A protein surface made mostly of hydrocarbon offers few hydrogen bonds to steer a partner into place, so a binder must recognize it largely by shape while remaining soluble itself. That is the problem posed by this site on a polyketide cyclase from Arenimonas, where helices and a loop display leucine, isoleucine, proline and aromatic side chains alongside arginine.

The target sequence is: MHLTVTAERSLPCTPEVAFGMATDPDRFPTFFTGFGPIPGIIGIRLHSPLAVGSQRRVHSADGVILTERVTEHDPPVRHGYTLTGFRPPMSWFINKGESMWTFAGHELGCRVVWAFEFSLNKRWLAPLSSIIVHVLMRRAMHRCLKNMQRALVAPAAAKAT

The starting design, a 63-residue minibinder, is: QLSREEALERLLRLIDEFERRSGGSLSSRFRRFILAHKDEFDSEQFEFLYRIVKALEDDDDDD

A model of the two together, with the target as the first chain:
Amino acid sequence: MHLTVTAERSLPCTPEVAFGMATDPDRFPTFFTGFGPIPGIIGIRLHSPLAVGSQRRVHSADGVILTERVTEHDPPVRHGYTLTGFRPPMSWFINKGESMWTFAGHELGCRVVWAFEFSLNKRWLAPLSSIIVHVLMRRAMHRCLKNMQRALVAPAAAKAT
Amino acid sequence: QLSREEALERLLRLIDEFERRSGGSLSSRFRRFILAHKDEFDSEQFEFLYRIVKALEDDDDDD
Repeated sequence: MHLTVTAERSLPCTPEVAFGMATDPDRFPTFFTGFGPIPGIIGIRLHSPLAVGSQRRVHSADGVILTERVTEHDPPVRHGYTLTGFRPPMSWFINKGESMWTFAGHELGCRVVWAFEFSLNKRWLAPLSSIIVHVLMRRAMHRCLKNMQRALVAPAAAKAT
Repeated sequence: QLSREEALERLLRLIDEFERRSGGSLSSRFRRFILAHKDEFDSEQFEFLYRIVKALEDDDDDD
């Protein structure tokens, strides 16, 4: 059983800039701050240049280290990866995730679409897993995109953080 | 550190408060689900479920 969640936002930047914000291991943790029991990211470690097959170690605020394996890397248009290594409590609900970012340029900026698909661990937990994915994770993803927008208007965003 | 029974009782009180404010069927389904499966959760799991309900109360920070 799979659950999918999508967040989207137009950013006032080029696709190259948006792609960089989503994939830069030093910057992305400042945007994905979490929501409720969805932990934020405090660090990302990348040991090789980004390419299909590259792995990232994602250090979550709750102390869990997740592994991302890049499945698509077509800068500045698409970036996809799998997400594994969940531990309790999240692993009670989620087995793995699959993510896709798409970036489409337009006259006033870049439309960013971020989708996640989660494989559920236990079918009887599906009602709780649905809340986690469709409400909590969706909120965390939307907040992340909003933080990326705020960073692009940094002179006006000094009080937003 | 709450016992299993204390964690469940605290969770159910929070769900009742959320239901009174929201009045939605989601709260009723959540309560029914918790009670139907209460023996399958330990205190740590009930504490996590509590955090879920709290987050539902505190939503819309992204306005």

All structures and binding effects described here, however plausible, are computed rather than measured. Each variant is built on the running best, initially the starting design. Substitutions are always in the binder, and target residues are identified as such.

F41I changes a loop phenylalanine that rests against target W124 and L125. The variant shows a large loss of predicted affinity. It cannot be placed reliably on the target, perhaps because a short, branched side chain is a poor substitute for a flat ring.

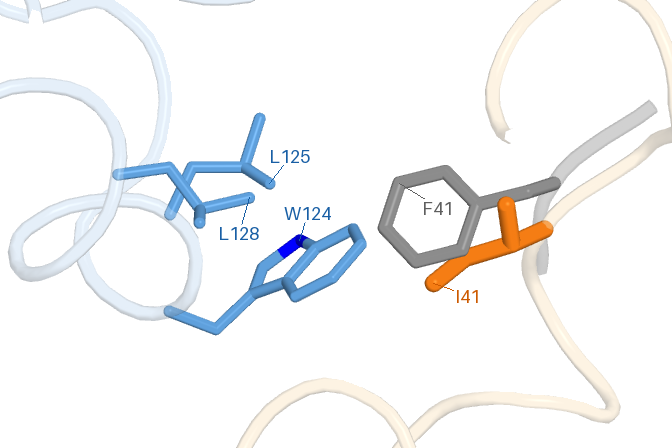
F41I is shown with the old side chain in gray, the new one in orange, and target W124, L125 and L128 in blue. In every panel, a dashed line is a polar contact in that particular model; only those that persist from model to model count as bonds in the text.

F48K replaces a helix 3 ring nestled among target P37, P89, W92 and F93. In predicted binding, the advantage goes to the running best by a wide margin. No dependable bound arrangement emerges. Lysine would bring a charge among nonpolar rings, where shedding its water is probably costly.

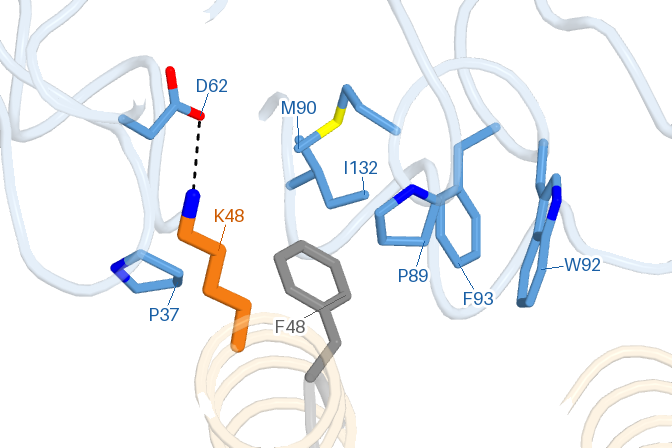
F48K is shown with target residues including P37, P89, W92 and F93.

F41L returns to the loop contact with target W124 and L125. For this variant, the modelled interface binds worse. Leucine makes no lasting contact, and the damage spreads: binder F33 loses target P127, and binder E40 loses target W124. The penalty is smaller than with isoleucine, but hydrophobicity alone seems insufficient here.

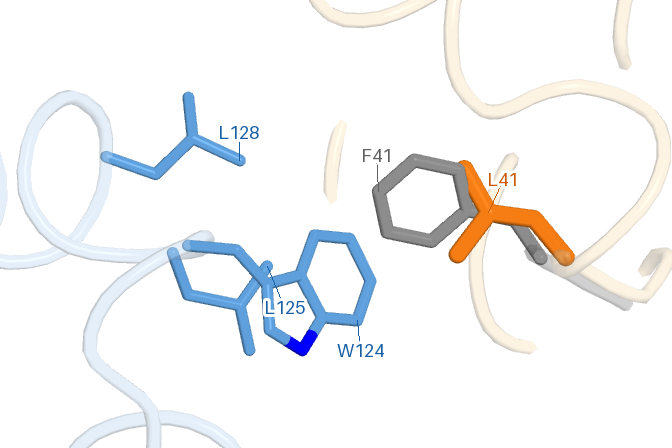
F41L is shown beside target W124, L125 and L128.

F33Y/D61R alters a helix 2 ring lying against target W124, L125, P127 and L128, and a helix 3 aspartate that grazes target R139. With both installed, the design is predicted to be an inferior binder. Its placement is uncertain. The added hydroxyl may suit this nonpolar patch poorly, or the new arginine may repel the target's, but the effects cannot be separated.

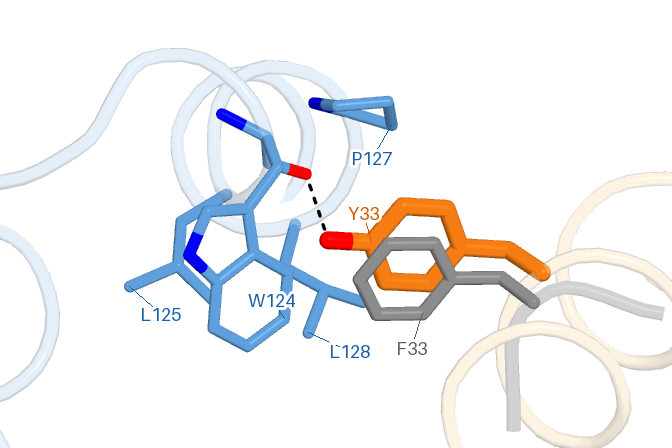
F33Y is shown with target W124, L125, P127 and L128.

L56W/D62W changes helix 3, where L56 meets target I131 and V135, while D62 forms a salt bridge with target R143 and a backbone hydrogen bond to target K146. This variant is computed to bind more weakly than the running best. It has no trustworthy docked structure. Crowding by tryptophan and loss of the charge pair are both possible causes.

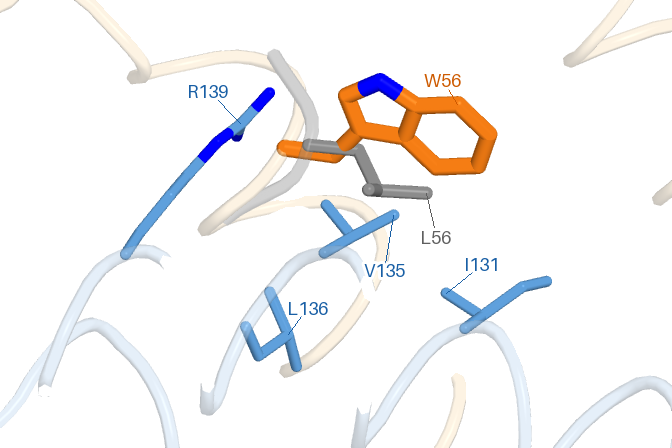
L56W is shown with target I131, V135, L136 and R139.

F33R/L49I changes the ring on target W124, L125, P127 and L128, together with a helix 3 leucine that also touches target L128. Predicted binding moves sharply downward. No reliable complex results. A charge on this greasy patch is a likely liability, although isoleucine's branching near the backbone could also disturb the helix.

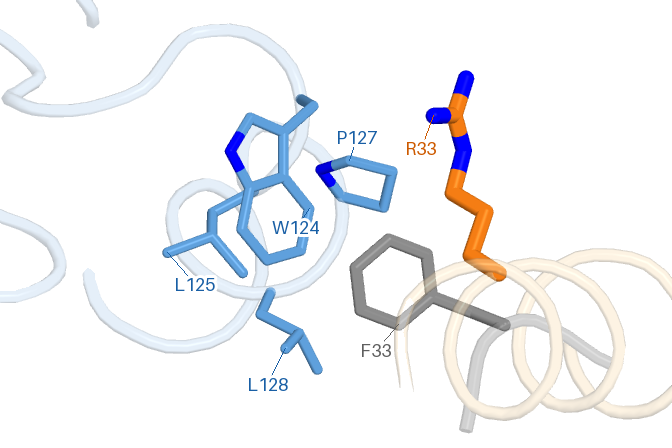
F33R is shown with target W124, L125, P127 and L128.

E40R reverses the charge of a helix 2 residue that leans on target W124. The variant yields a gain in predicted affinity and becomes the running best. Arginine touches the same tryptophan, so no new partner explains the gain. One possibility is that its positive, flat guanidinium group suits the electron-rich ring better than a carboxylate does.

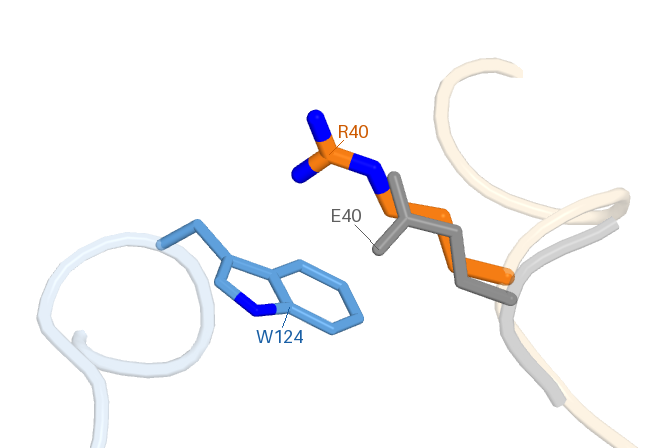
E40R is shown beside target W124.

F48V/R51W replaces the ring among target P37, P89, W92 and F93, and a helix 3 arginine lying on target P37. Predicted binding strongly favors the running best. Valine reaches only target P89 and W92, and the tryptophan merely brushes target P37. Binder I52 picks up target F93 but loses target L136. Together with F48K, this suggests that position 48 needs a large nonpolar side chain, though R51W may share the blame.

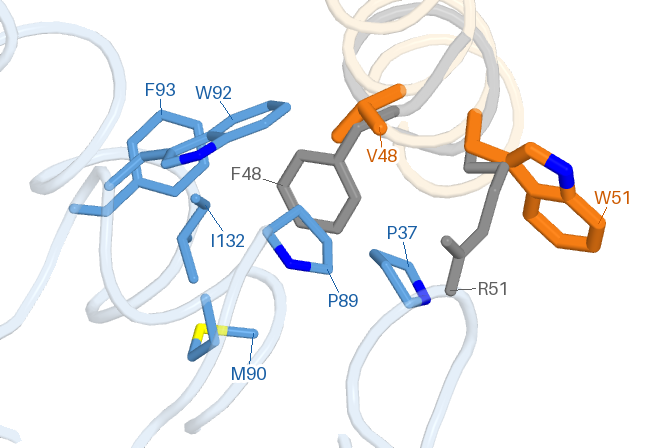
F48V/R51W is shown with target residues including P37, P89, W92 and F93.

E9A removes a helix 1 glutamate that has no persistent contact with the target. The modelled interface binds about as well as before, and the substitution is not kept. Alanine also stays clear of the target, which probably explains the indifference.

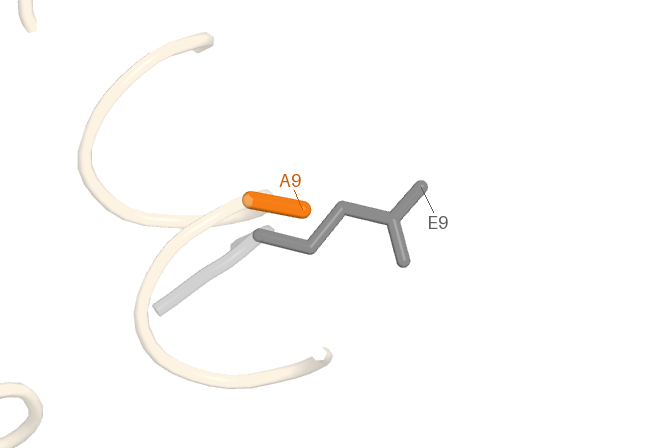
E9A is shown, with no target residue near enough to draw.

D62E lengthens an acidic side chain that, in the running best, pairs with target R139. With it installed, the design is expected to be a roughly equivalent binder, so D62 stays. Glutamate forms salt bridges with both target R139 and R143. Such pairs near a chain end may add little because water competes for the charges and flexible side chains must be held still.

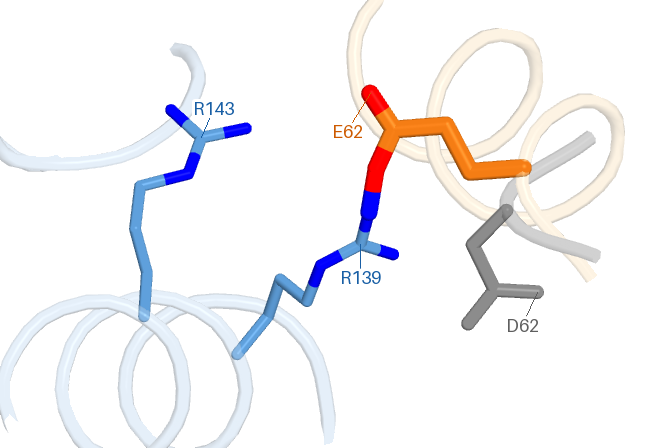
D62E is shown with target R139 and R143.

F41Y/D62N adds a hydroxyl to the loop ring, now touching target W124, L125 and L128, and neutralizes the aspartate paired with target R139. This variant is predicted to bind far more weakly than the running best. Its position on the target is unresolved. Given the other substitutions at 41, a close fit around phenylalanine seems likely, but the lost charge could contribute.

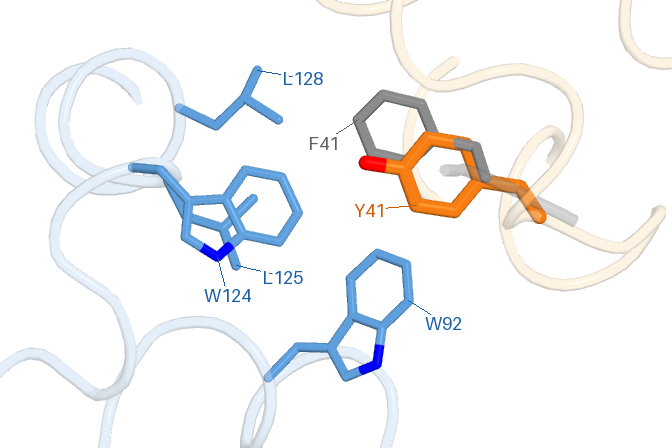
F41Y is shown with target W92, W124, L125 and L128.

F30V/D61A shrinks a helix 2 ring that contacts target L128 and I131, and removes an aspartate that now has no regular target partner. Modelled binding moves upward, and both substitutions join E40R in the running best. Valine only skims target I131 and alanine holds no contact, so the contacts do not explain the gain. Relieved crowding or alanine's preference for helices might, but neither substitution can be credited alone.

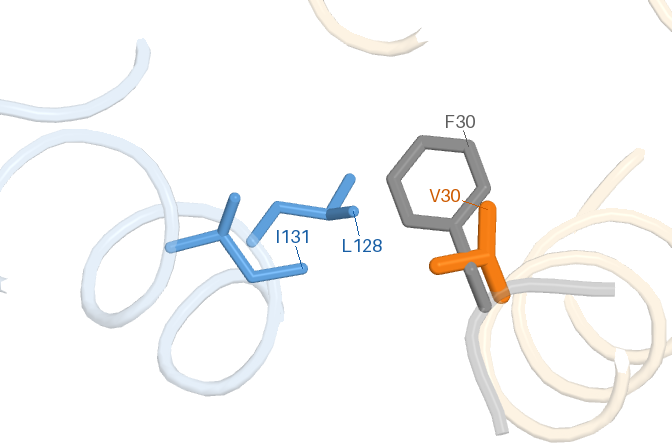
F30V is shown with target L128 and I131.

A36R puts a long, charged side chain at a helix 2 position that does not engage the target. The result is approximate parity in predicted affinity, and alanine is retained. Arginine finds no partner either, suggesting that the benefit of E40R is local and does not come simply from extra positive charge.

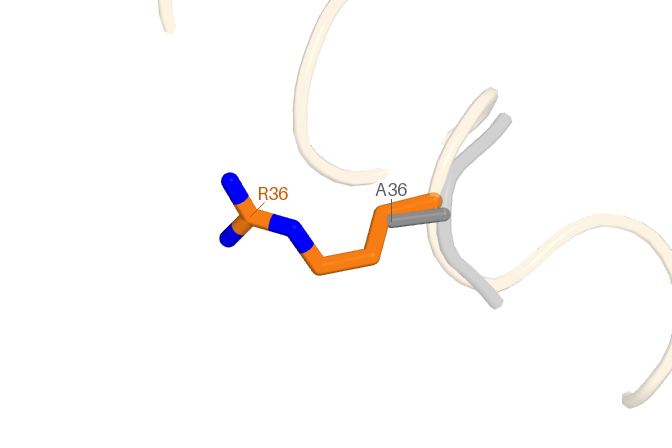
A36R is shown, with no target residue within drawing range.

D59I replaces a helix 3 aspartate that makes only glancing contact with target R139. In predicted binding, the advantage goes to the variant, which becomes the running best. Isoleucine settles against target F35 and R139. It probably extends the nonpolar interface, a reminder that arginine offers a hydrocarbon stem as well as a charged tip.

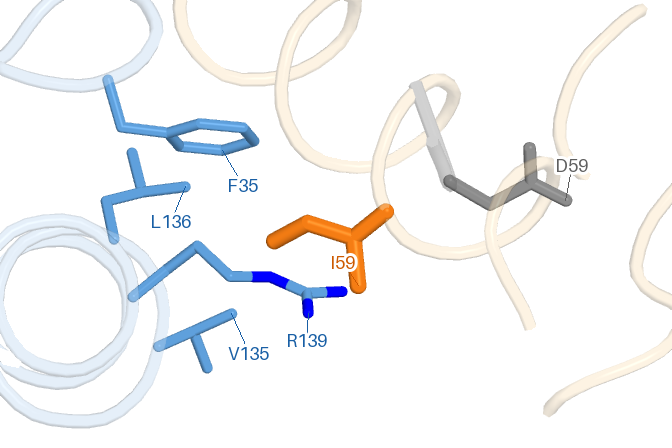
D59I is shown with target F35, V135, L136 and R139.

F33H/E57A changes the ring now lying on target W124, P127 and L128, and a helix 3 glutamate with no stable target contact. For this variant, the computed interface binds worse. Histidine keeps target P127 and L128 and hydrogen-bonds to the backbone of target W124, while alanine remains unengaged. The new bond may not repay the lost packing against tryptophan, although an effect of E57A cannot be excluded.

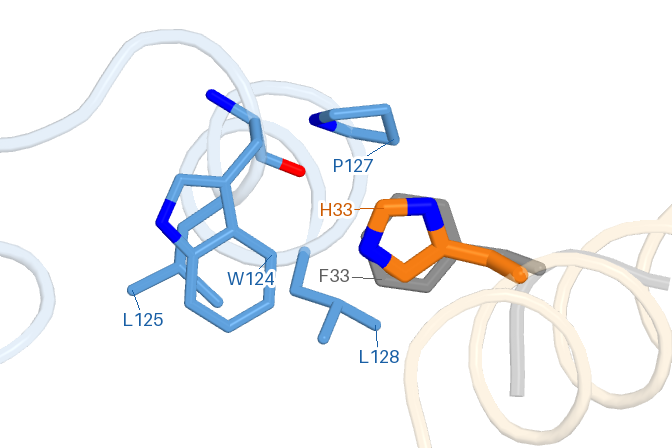
F33H is shown with target W124, L125, P127 and L128.

L56D puts a carboxylate in place of the leucine resting on target I131 and V135. Relative to the running best, predicted binding moves downward. Aspartate holds neither contact. Elsewhere, binder R29, F41 and F48 gain contacts with target I131, L128 and I132, respectively, but these apparently fail to compensate for the missing hydrophobic side chain.

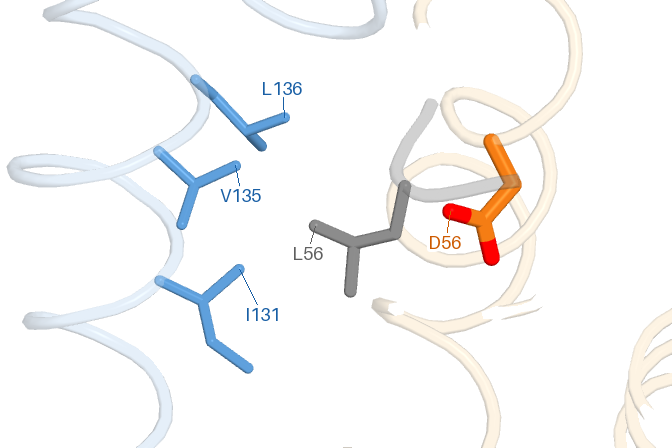
L56D is shown with target I131, V135 and L136.

The overall best design carries E40R/F30V/D61A/D59I. It is predicted to bind far better than the start, and its interface is modelled with confidence.

Its sequence is: QLSREEALERLLRLIDEFERRSGGSLSSRVRRFILAHKDRFDSEQFEFLYRIVKALEDIDADD

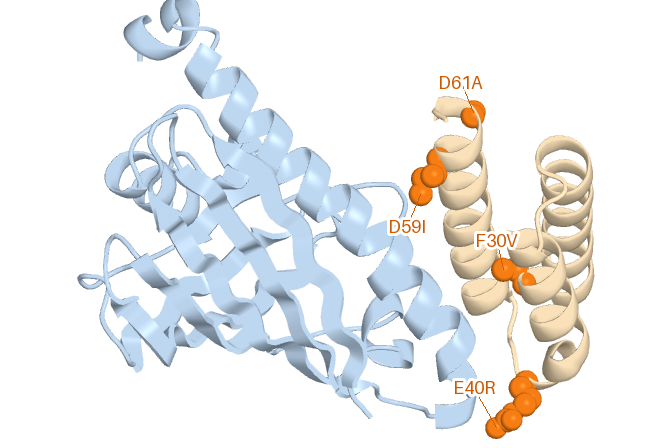
The whole final complex is shown with the target in pale blue, the binder in pale orange, and side chains that differ from the start as orange spheres.

The predictions favor a continuous nonpolar face built from the binder's second and third helices and the loop between them. Phenylalanine is preferred at 41, against target W124 and L125, and at 48, among target P37, P89, W92 and F93. It also appears preferred at 33, on target W124, P127 and L128, although that evidence comes only from paired substitutions. Aliphatic side chains suit 56, on target I131 and V135, and 59, on target F35 and R139. Binder L49 and I52 fill out this face but are not tested individually. Beside target W124, arginine is favored over glutamate at 40, and valine at 30 with alanine at 61 is favored as a pair.

The predictions argue against putting charge into the nonpolar face, or replacing the rings at 33, 41 and 48 with smaller or more polar groups. They offer little reward for an extra salt bridge at 62 or for changing charge at 9 and 36, away from the target.